# A minibinder for ClpA, side chain by side chain

The target is the ATP-dependent Clp protease ATP-binding subunit ClpA from Streptosporangiaceae.

Target sequence: MLRKLLWKRRKRAVLHHPLERLLTALAQQVLDLAEQEARTRGDDRATAEHLLTGLARLDEGVAVRTLSSLGIDIDATRSRVARAELGRIVERARCEAAELGHRYIGTEHLLLGVICEEGTEALGVSLHQARDQVIKVLHGRVF

Starting binder sequence: SKAIQDYMYSRPFYIILKKILRKVVKKLIKEGKVGLEIQEFEKYLLEGLKENGIDNPSVGELAFHTAFLVIDEIAEQ

Co-folded model of the target and the binder:
């Protein structure tokens, strides 16, 4: 029998728990790749551009599948300006996960965070379109 | 290949996933892991998937949505 407290988390948990307890392995890898890319370029802070580069390099997970199903090639769009700080993107990802009723942060939530902060111009897709596509990918309606 | 992705949306996969998740939850409780750390949960989920012939990180992340639906189902029993 499961303890309700352990497994039935309030939606607030994803808003407030330490990030390292919420991330999927792929989401952690994307954040690590973004930080590494910023360091390699000599940048003071990781940004949406670095995170998108990390997503393209990882080439796995729900975010990449969402972009593929939308016909979006990150490499074709990354040269556009995407300067939102990674910390803001992560906070938006928490909000997007909470809005969807999810109790974890996957690469899909990081993607939604980027689009929330950068708007349609970053990837050519609105937040509404991206949210809808994430839901379709998670429920298997776009393969 | 791509057939594995179609399989993960199938009813046979859902039944297997439920079986894996019941085992994972019991193991975490037995080990005294009272707080849910996603990466510890994911480790056991991926191990269970691999034992059932699924060794694909994208499938693992896709399964999280279904995994939490199953966990909620188990918790209500």
């Amino acid at each position: 029998m499961l303890r309700k407290l352990l497994w039935k988390r309030r939606k607030r948990a994803v808003l407030h728990h330490p990030l390292e307890r919420l991330l999927t392995a792929l989401a952690q890898q994307v954040l690590d790749l973004a930080e590494q890319e910023a360091r390699t370029r000599g940048d003071d802070r990781a940004t949406a551009e670095h995170l998108l580069t990390g997503l393209a390099r990882l080439d796995e997970g729900v975010a990449v599948r969402t972009l593929s199903s939308l016909g979006i090639d990150i490499d074709a769009t990354r040269s556009r300006v995407a300067r939102a700080e990674l910390g803001r993107i992560v906070e938006r990802a928490r909000c997007e996960a909470a809005e969807l009723g999810h109790r974890y942060i996957g690469t899909e939530h990081l993607l939604l965070g980027v689009i929330c902060e950068e708007g349609t111009e970053a990837l050519g897709v609105s937040l509404h379109q991206a949210r809808d596509q994430v839901i379709k990918v998670l429920h298997g309606r776009v393969f | 290949s791509k057939a594995i992705q179609d399989y993960m949306y199938s009813r046979p996969f859902y039944i297997i996933l439920k079986k894996i998740l019941r085992k994972v939850v019991k193991k975490l409780i037995k080990e005294g892991k009272v707080g849910l750390e996603i990466q510890e949960f994911e480790k056991y989920l991926l191990e269970g998937l691999k034992e059932n012939g699924i060794d694909n990180p994208s499938v693992g992340e896709l399964a999280f949505h279904t995994a939490f639906l199953v966990i909620d189902e188990i918790a209500e029993q």

Every structure and outcome here is a computational prediction, with no laboratory measurement behind it.

## The binder's loop and first helix

The first candidate is G35R, at a loop glycine that only grazes the target's L6 and R21. All told, the variant is predicted to bind no differently, so the starting sequence remains the working design. The new arginine lies near the like charge of target R21, and solvent exposure may soften the repulsion.

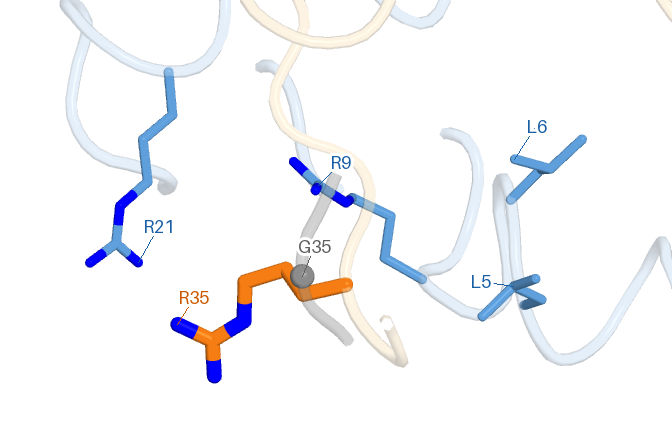
G35R beside target L6 and R21, with the old residue in gray, the new one in orange and target residues in blue. In every panel, a dashed line is a polar contact in that particular model; the discussion ignores those that don't recur across predictions.

D6E+Y9Q changes helix 1, where D6 has no lasting target contact and Y9 rests against target H139 and G140 while hydrogen bonding to the V137 backbone. Predicted binding under this pair is preserved, and neither mutation is kept. E6 also stays clear of the target, and Q9 merely brushes its G140 and V142. The tyrosine's contacts appear dispensable in this pose.

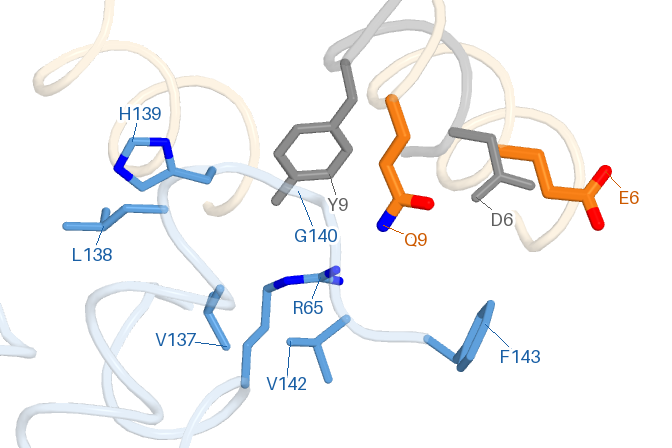
D6E+Y9Q with target residues including R65, V137, H139 and G140.

## The threonine site and the helix behind the interface

E61Q alters a helix 4 glutamate nestled among target T24, L26, V62, G106 and T107, close to the like charge of E108. It hydrogen bonds to both threonines and to the backbone of V62 and T107. Computed affinity following E61Q turns out far lower. Q61 loses that network, touching target L26 and bonding to E60 instead. The site probably needs a carboxylate, whose charged oxygens suit hydroxyl and backbone NH donors better than a neutral amide does.

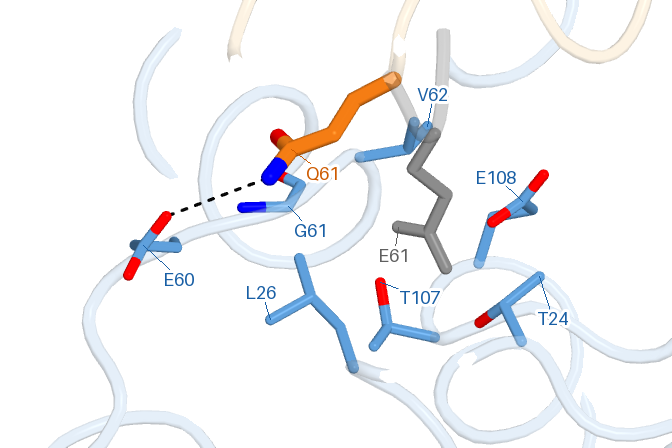
E61Q among target T24, L26, E60, V62 and T107.

L28E replaces a helix 2 leucine that has no stable contact with the target. If it is introduced, binding is expected to weaken. E28 finds no target partner either, while binder V25 and I74 lose contact with target L2, and binder F41 with target W7. The effect seems indirect, perhaps passing through the binder's own packing.

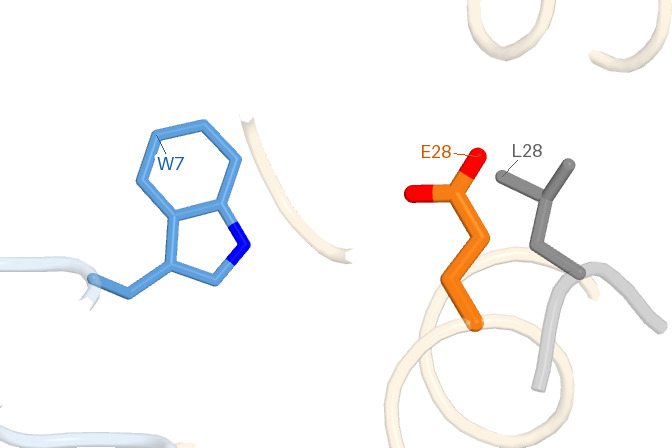
L28E with target W7.

L28V puts a smaller hydrophobic residue in place of the same leucine. Think of it as another downgrade to predicted binding. V28 stays off the target, but binder I38 loses its backbone hydrogen bond to target R21, and binder Q39 picks up contacts with target E20 and R21. Since both replacements cost something, leucine's shape may matter to the fold as well as its hydrophobicity.

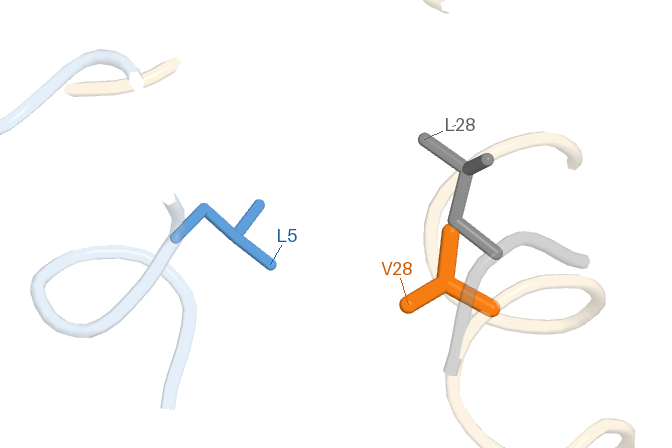
L28V near target L5, with the old binder laid onto the new pose.

## The contact face of helices 3 and 4

I38T+H65F changes both helices. I38, in helix 3, pairs its backbone with target R21 and lies against L22, L23 and Y104; H65, in helix 4, touches target L138 and hydrogen bonds to H139. The prediction marks this pair as strongly affinity-reducing. No reliable bound arrangement emerges, so there are no new contacts to interpret. Losing isoleucine's hydrophobic fit is a plausible cause, but the mutations cannot be separated here.

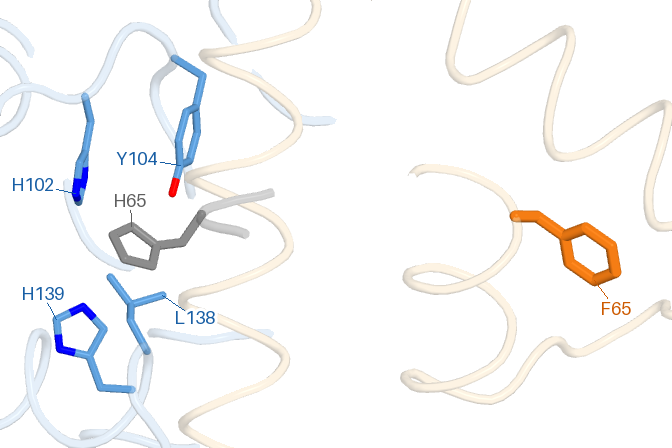
H65F with target H102, Y104, L138 and H139, the variant laid onto the earlier design's pose.

P57A replaces a proline early in helix 4 that sits against target L26 and E60. All told, the variant is predicted to bind far more strongly, and it becomes the working design. A57 has no persistent target contact, but the pose shifts. Binder D6 gains a salt bridge to target R65, while binder Y9 leaves target H139, G140 and its bond to the V137 backbone to settle against V62 and R65. Removing the rigid ring may let the binder seat itself more favorably.

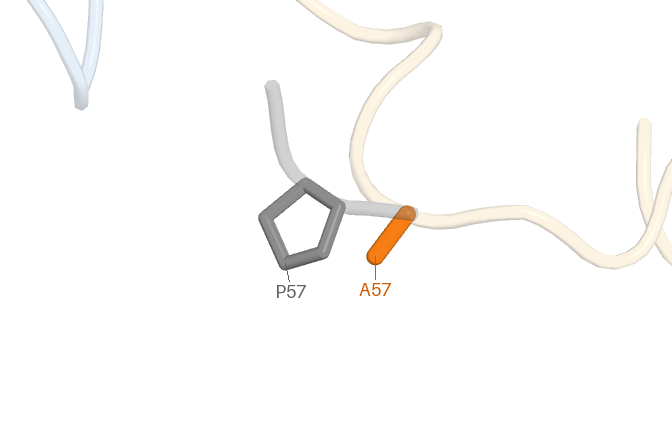
P57A with the old binder laid onto the new pose and no target residue close enough to draw.

H65T shortens a histidine that now hydrogen bonds to target H102 and H139 and touches L138. Modelled binding under H65T is preserved, and the working design keeps histidine. T65 only skims target H102, Y104 and L138. The histidine's bonds probably add little beyond what water could supply.

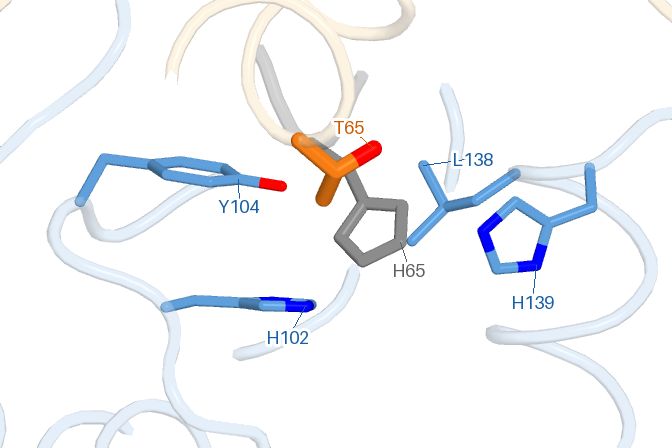
H65T beside target H102, Y104, L138 and H139.

L62Y+A75W enlarges two helix 4 residues: L62, which rests on target L138, and A75, which just reaches target R3. Predicted affinity following the pair turns out far lower. Y62 lies against target G61 and V62 instead, and W75 meets target R3 and K4, with a backbone hydrogen bond to the latter. Binder Y9 loses target V62, and binder Y14 loses target L138. Either bulky ring could be disturbing the fit.

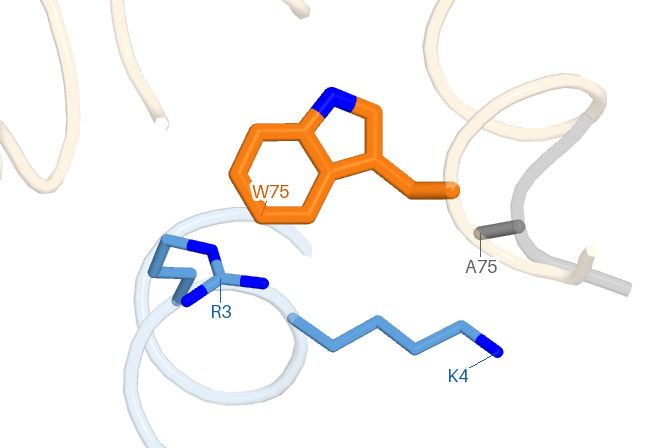
A75W beside target R3 and K4.

A75M changes only that alanine near target R3. If it is introduced, binding is expected to weaken sharply. M75 gains packing against target R3 and W7, yet binder D6 loses its salt bridge and Y9 slips back toward its starting contacts. A large residue at position 75 may undo the seating that came with P57A, which could also apply to the tryptophan variant.

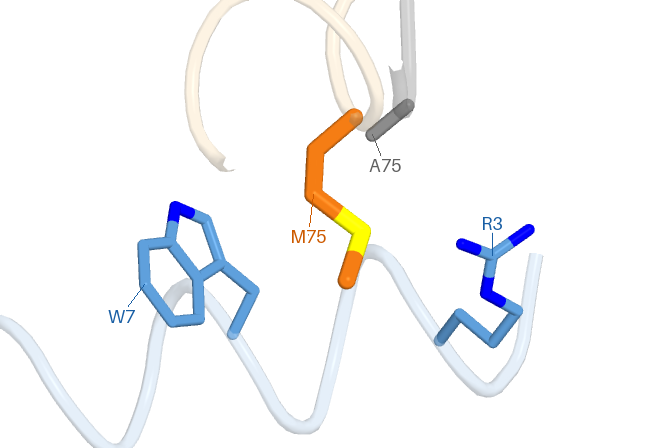
A75M beside target R3 and W7.

E42L replaces a helix 3 glutamate that hydrogen bonds to the backbone of target A25. Think of it as a downgrade to computed binding. Leucine's side chain cannot make that bond and finds no lasting contact, while binder E37 and I38 lose interactions along target R21 and L23. The glutamate likely helps hold this stretch of the binder in register.

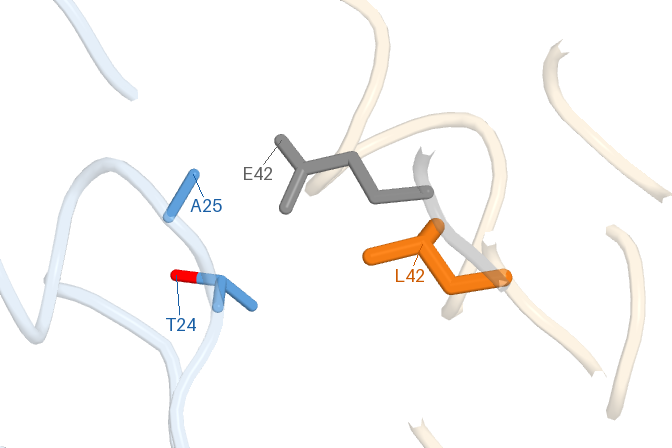
E42L beside target T24 and A25.

## The patches around target R65 and Y104

Q5D+Y9S returns to helix 1, where Q5 grazes target R65 and Y9 lies against target V62, R65, V137 and F143. The pair is predicted to be strongly affinity-reducing. D5 forms a salt bridge with target R65, but binder D6 loses its own, and the pose shifts so that S9 meets target R141. Binder R11 also loses its hydrogen bonds to the target backbone. The aromatic ring may matter more since P57A, although Q5D could share responsibility.

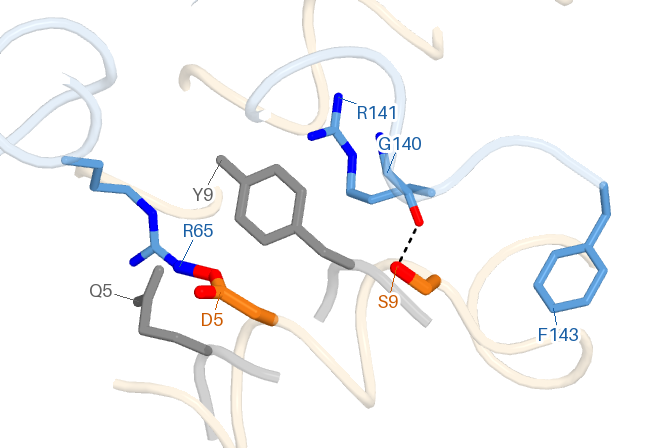
Q5D+Y9S with target R65, G140, R141 and F143, the old binder laid onto the new pose.

R11M+I38Y pairs changes in helices 2 and 3. R11 bonds to the backbone of target H139 and G140 and lies along R141; I38 contacts target R21 through T24 and Y104. Predicted binding under this pair is severely impaired. M11 keeps the G140 bond but loses the one to H139. Y38 reaches the backbone of target R103, giving up L23, T24 and the backbone pairing with R21. Tyrosine may be too large for the site, though the loss of arginine could also contribute.

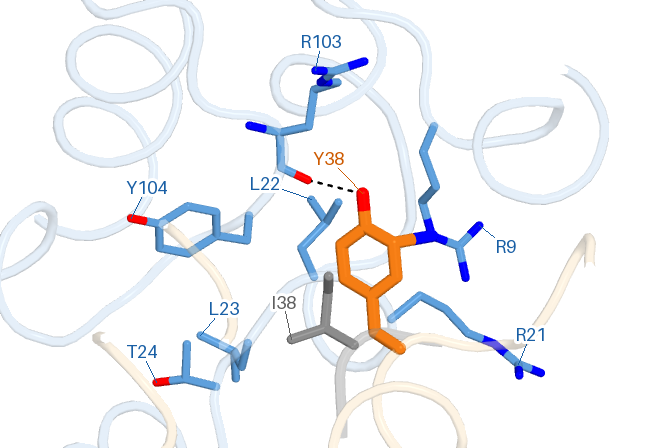
I38Y among target R21, L22, L23, T24, R103 and Y104.

E37P+F64V replaces a loop glutamate salt-bridged to target R21 and a helix 4 phenylalanine lying on target T24 and Y104. All told, the variant is predicted to bind more strongly, and both mutations join P57A in the working design. P37 still touches R21 without the salt bridge, and V64 retains Y104. The backbone of binder G35 gains a hydrogen bond to target R21, while binder Q5 and E42 settle against target R65 and A25, respectively. Proline may steady the loop, or valine may allow a closer approach; neither is tested alone.

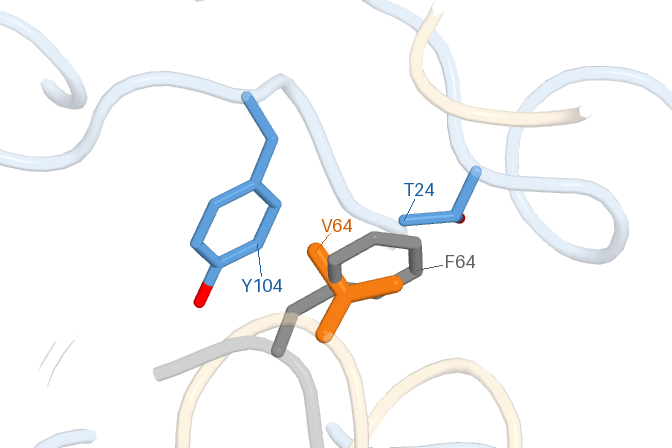
F64V beside target T24 and Y104.

## The charged rim and outer surface

F68D removes a helix 4 ring that leans on target R103 and Y104. Computed binding under F68D is preserved, and the mutation is not carried forward. D68 contacts target R10 and forms a salt bridge with R103, while binder D72 loses its bridge to that same arginine. The gains and losses appear to cancel.

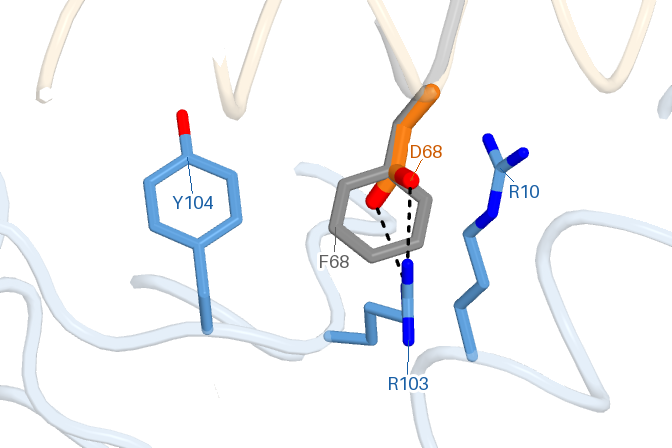
F68D with target R10, R103 and Y104.

M8L+S58A changes a helix 1 methionine with no regular target partner and a helix 4 serine that hydrogen bonds to target E60. Predicted affinity turns out essentially unchanged, and the working design stands. L8 remains off the interface, and A58 only brushes E60. The serine's bond is probably worth little in competition with water.

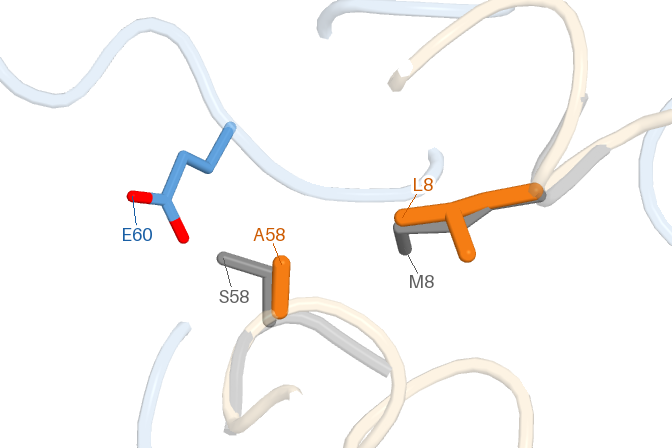
M8L+S58A with target E60.

Q5E adds a charge to a helix 1 residue that now bonds to the backbone of target D59 and rests against R65. If it is introduced, binding is expected to stay about the same, so glutamine remains. E5 makes only glancing contact with target E60 and R65, and binder Y9 trades packing on target V62 and F143 for a bond to the G61 backbone. Negative charge at position 5 thus seems insufficient to explain the Q5D+Y9S result.

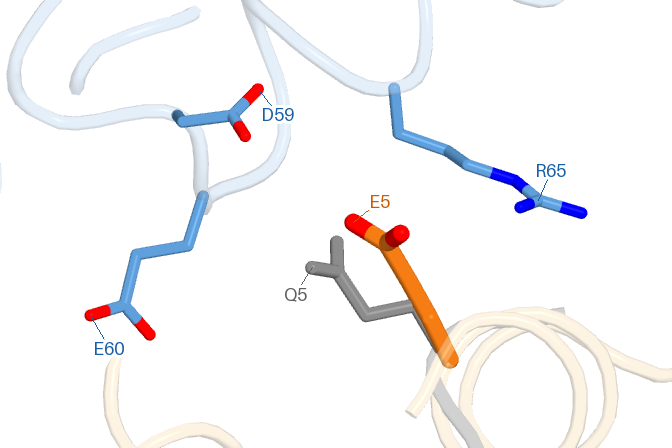
Q5E near target D59, E60 and R65.

K27E reverses the charge of a helix 2 lysine that has no sustained target contact. The prediction classes it as affinity-neutral, and it is not adopted. E27 likewise engages nothing on the target, consistent with an exposed position that accepts either charge.

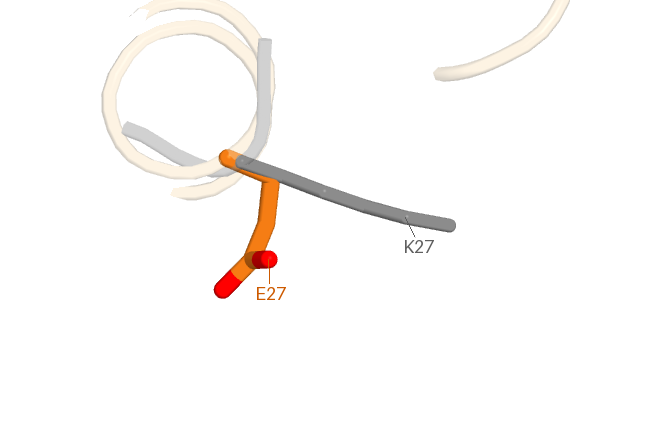
K27E, with no target residue close enough to draw.

## What the target asks of a binder

The best design overall carries E37P+P57A+F64V. It is predicted to bind far more strongly than the starting design, and its interface is modelled with confidence.

Final binder sequence: SKAIQDYMYSRPFYIILKKILRKVVKKLIKEGKVGLPIQEFEKYLLEGLKENGIDNASVGELAVHTAFLVIDEIAEQ

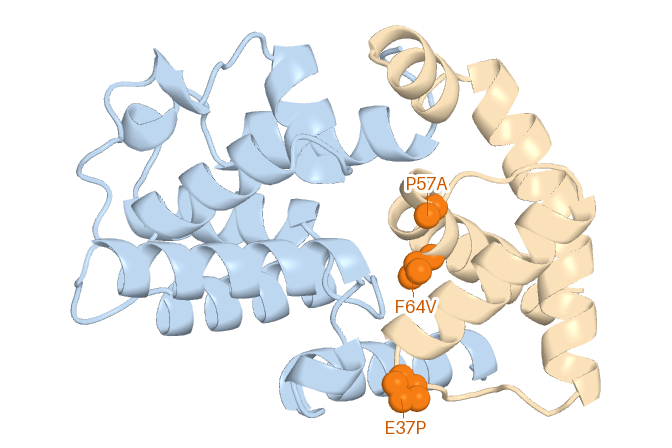
The whole final complex, with the target in pale blue, the binder in pale orange and side chains that differ from the start as orange spheres.

The predictions favor glutamate at binder position 61, accepting hydrogen bonds from target T24, T107 and the nearby backbone; even glutamine is a poor substitute. They also favor glutamate at 42, bonded to the backbone of target A25. Hydrophobic support appears to come from binder I38 beside target L22, L23 and Y104, from L62 on target L138, and from Y9 against target V62 and R65, with binder D6 and R11 adding polar contacts. The evidence for these supporting positions comes only from paired mutations.

Fit seems to matter as much as direct contact. The predictions prefer alanine to proline at binder position 57, and favor proline at 37 together with valine at 64. They tolerate the changes tried at 8, 27, 35, 58 and 68, as well as H65T and Q5E, without rewarding them. They argue against bulk at 75, against glutamate or valine in place of binder L28, and against giving up the carboxylates that recognize the target's backbone.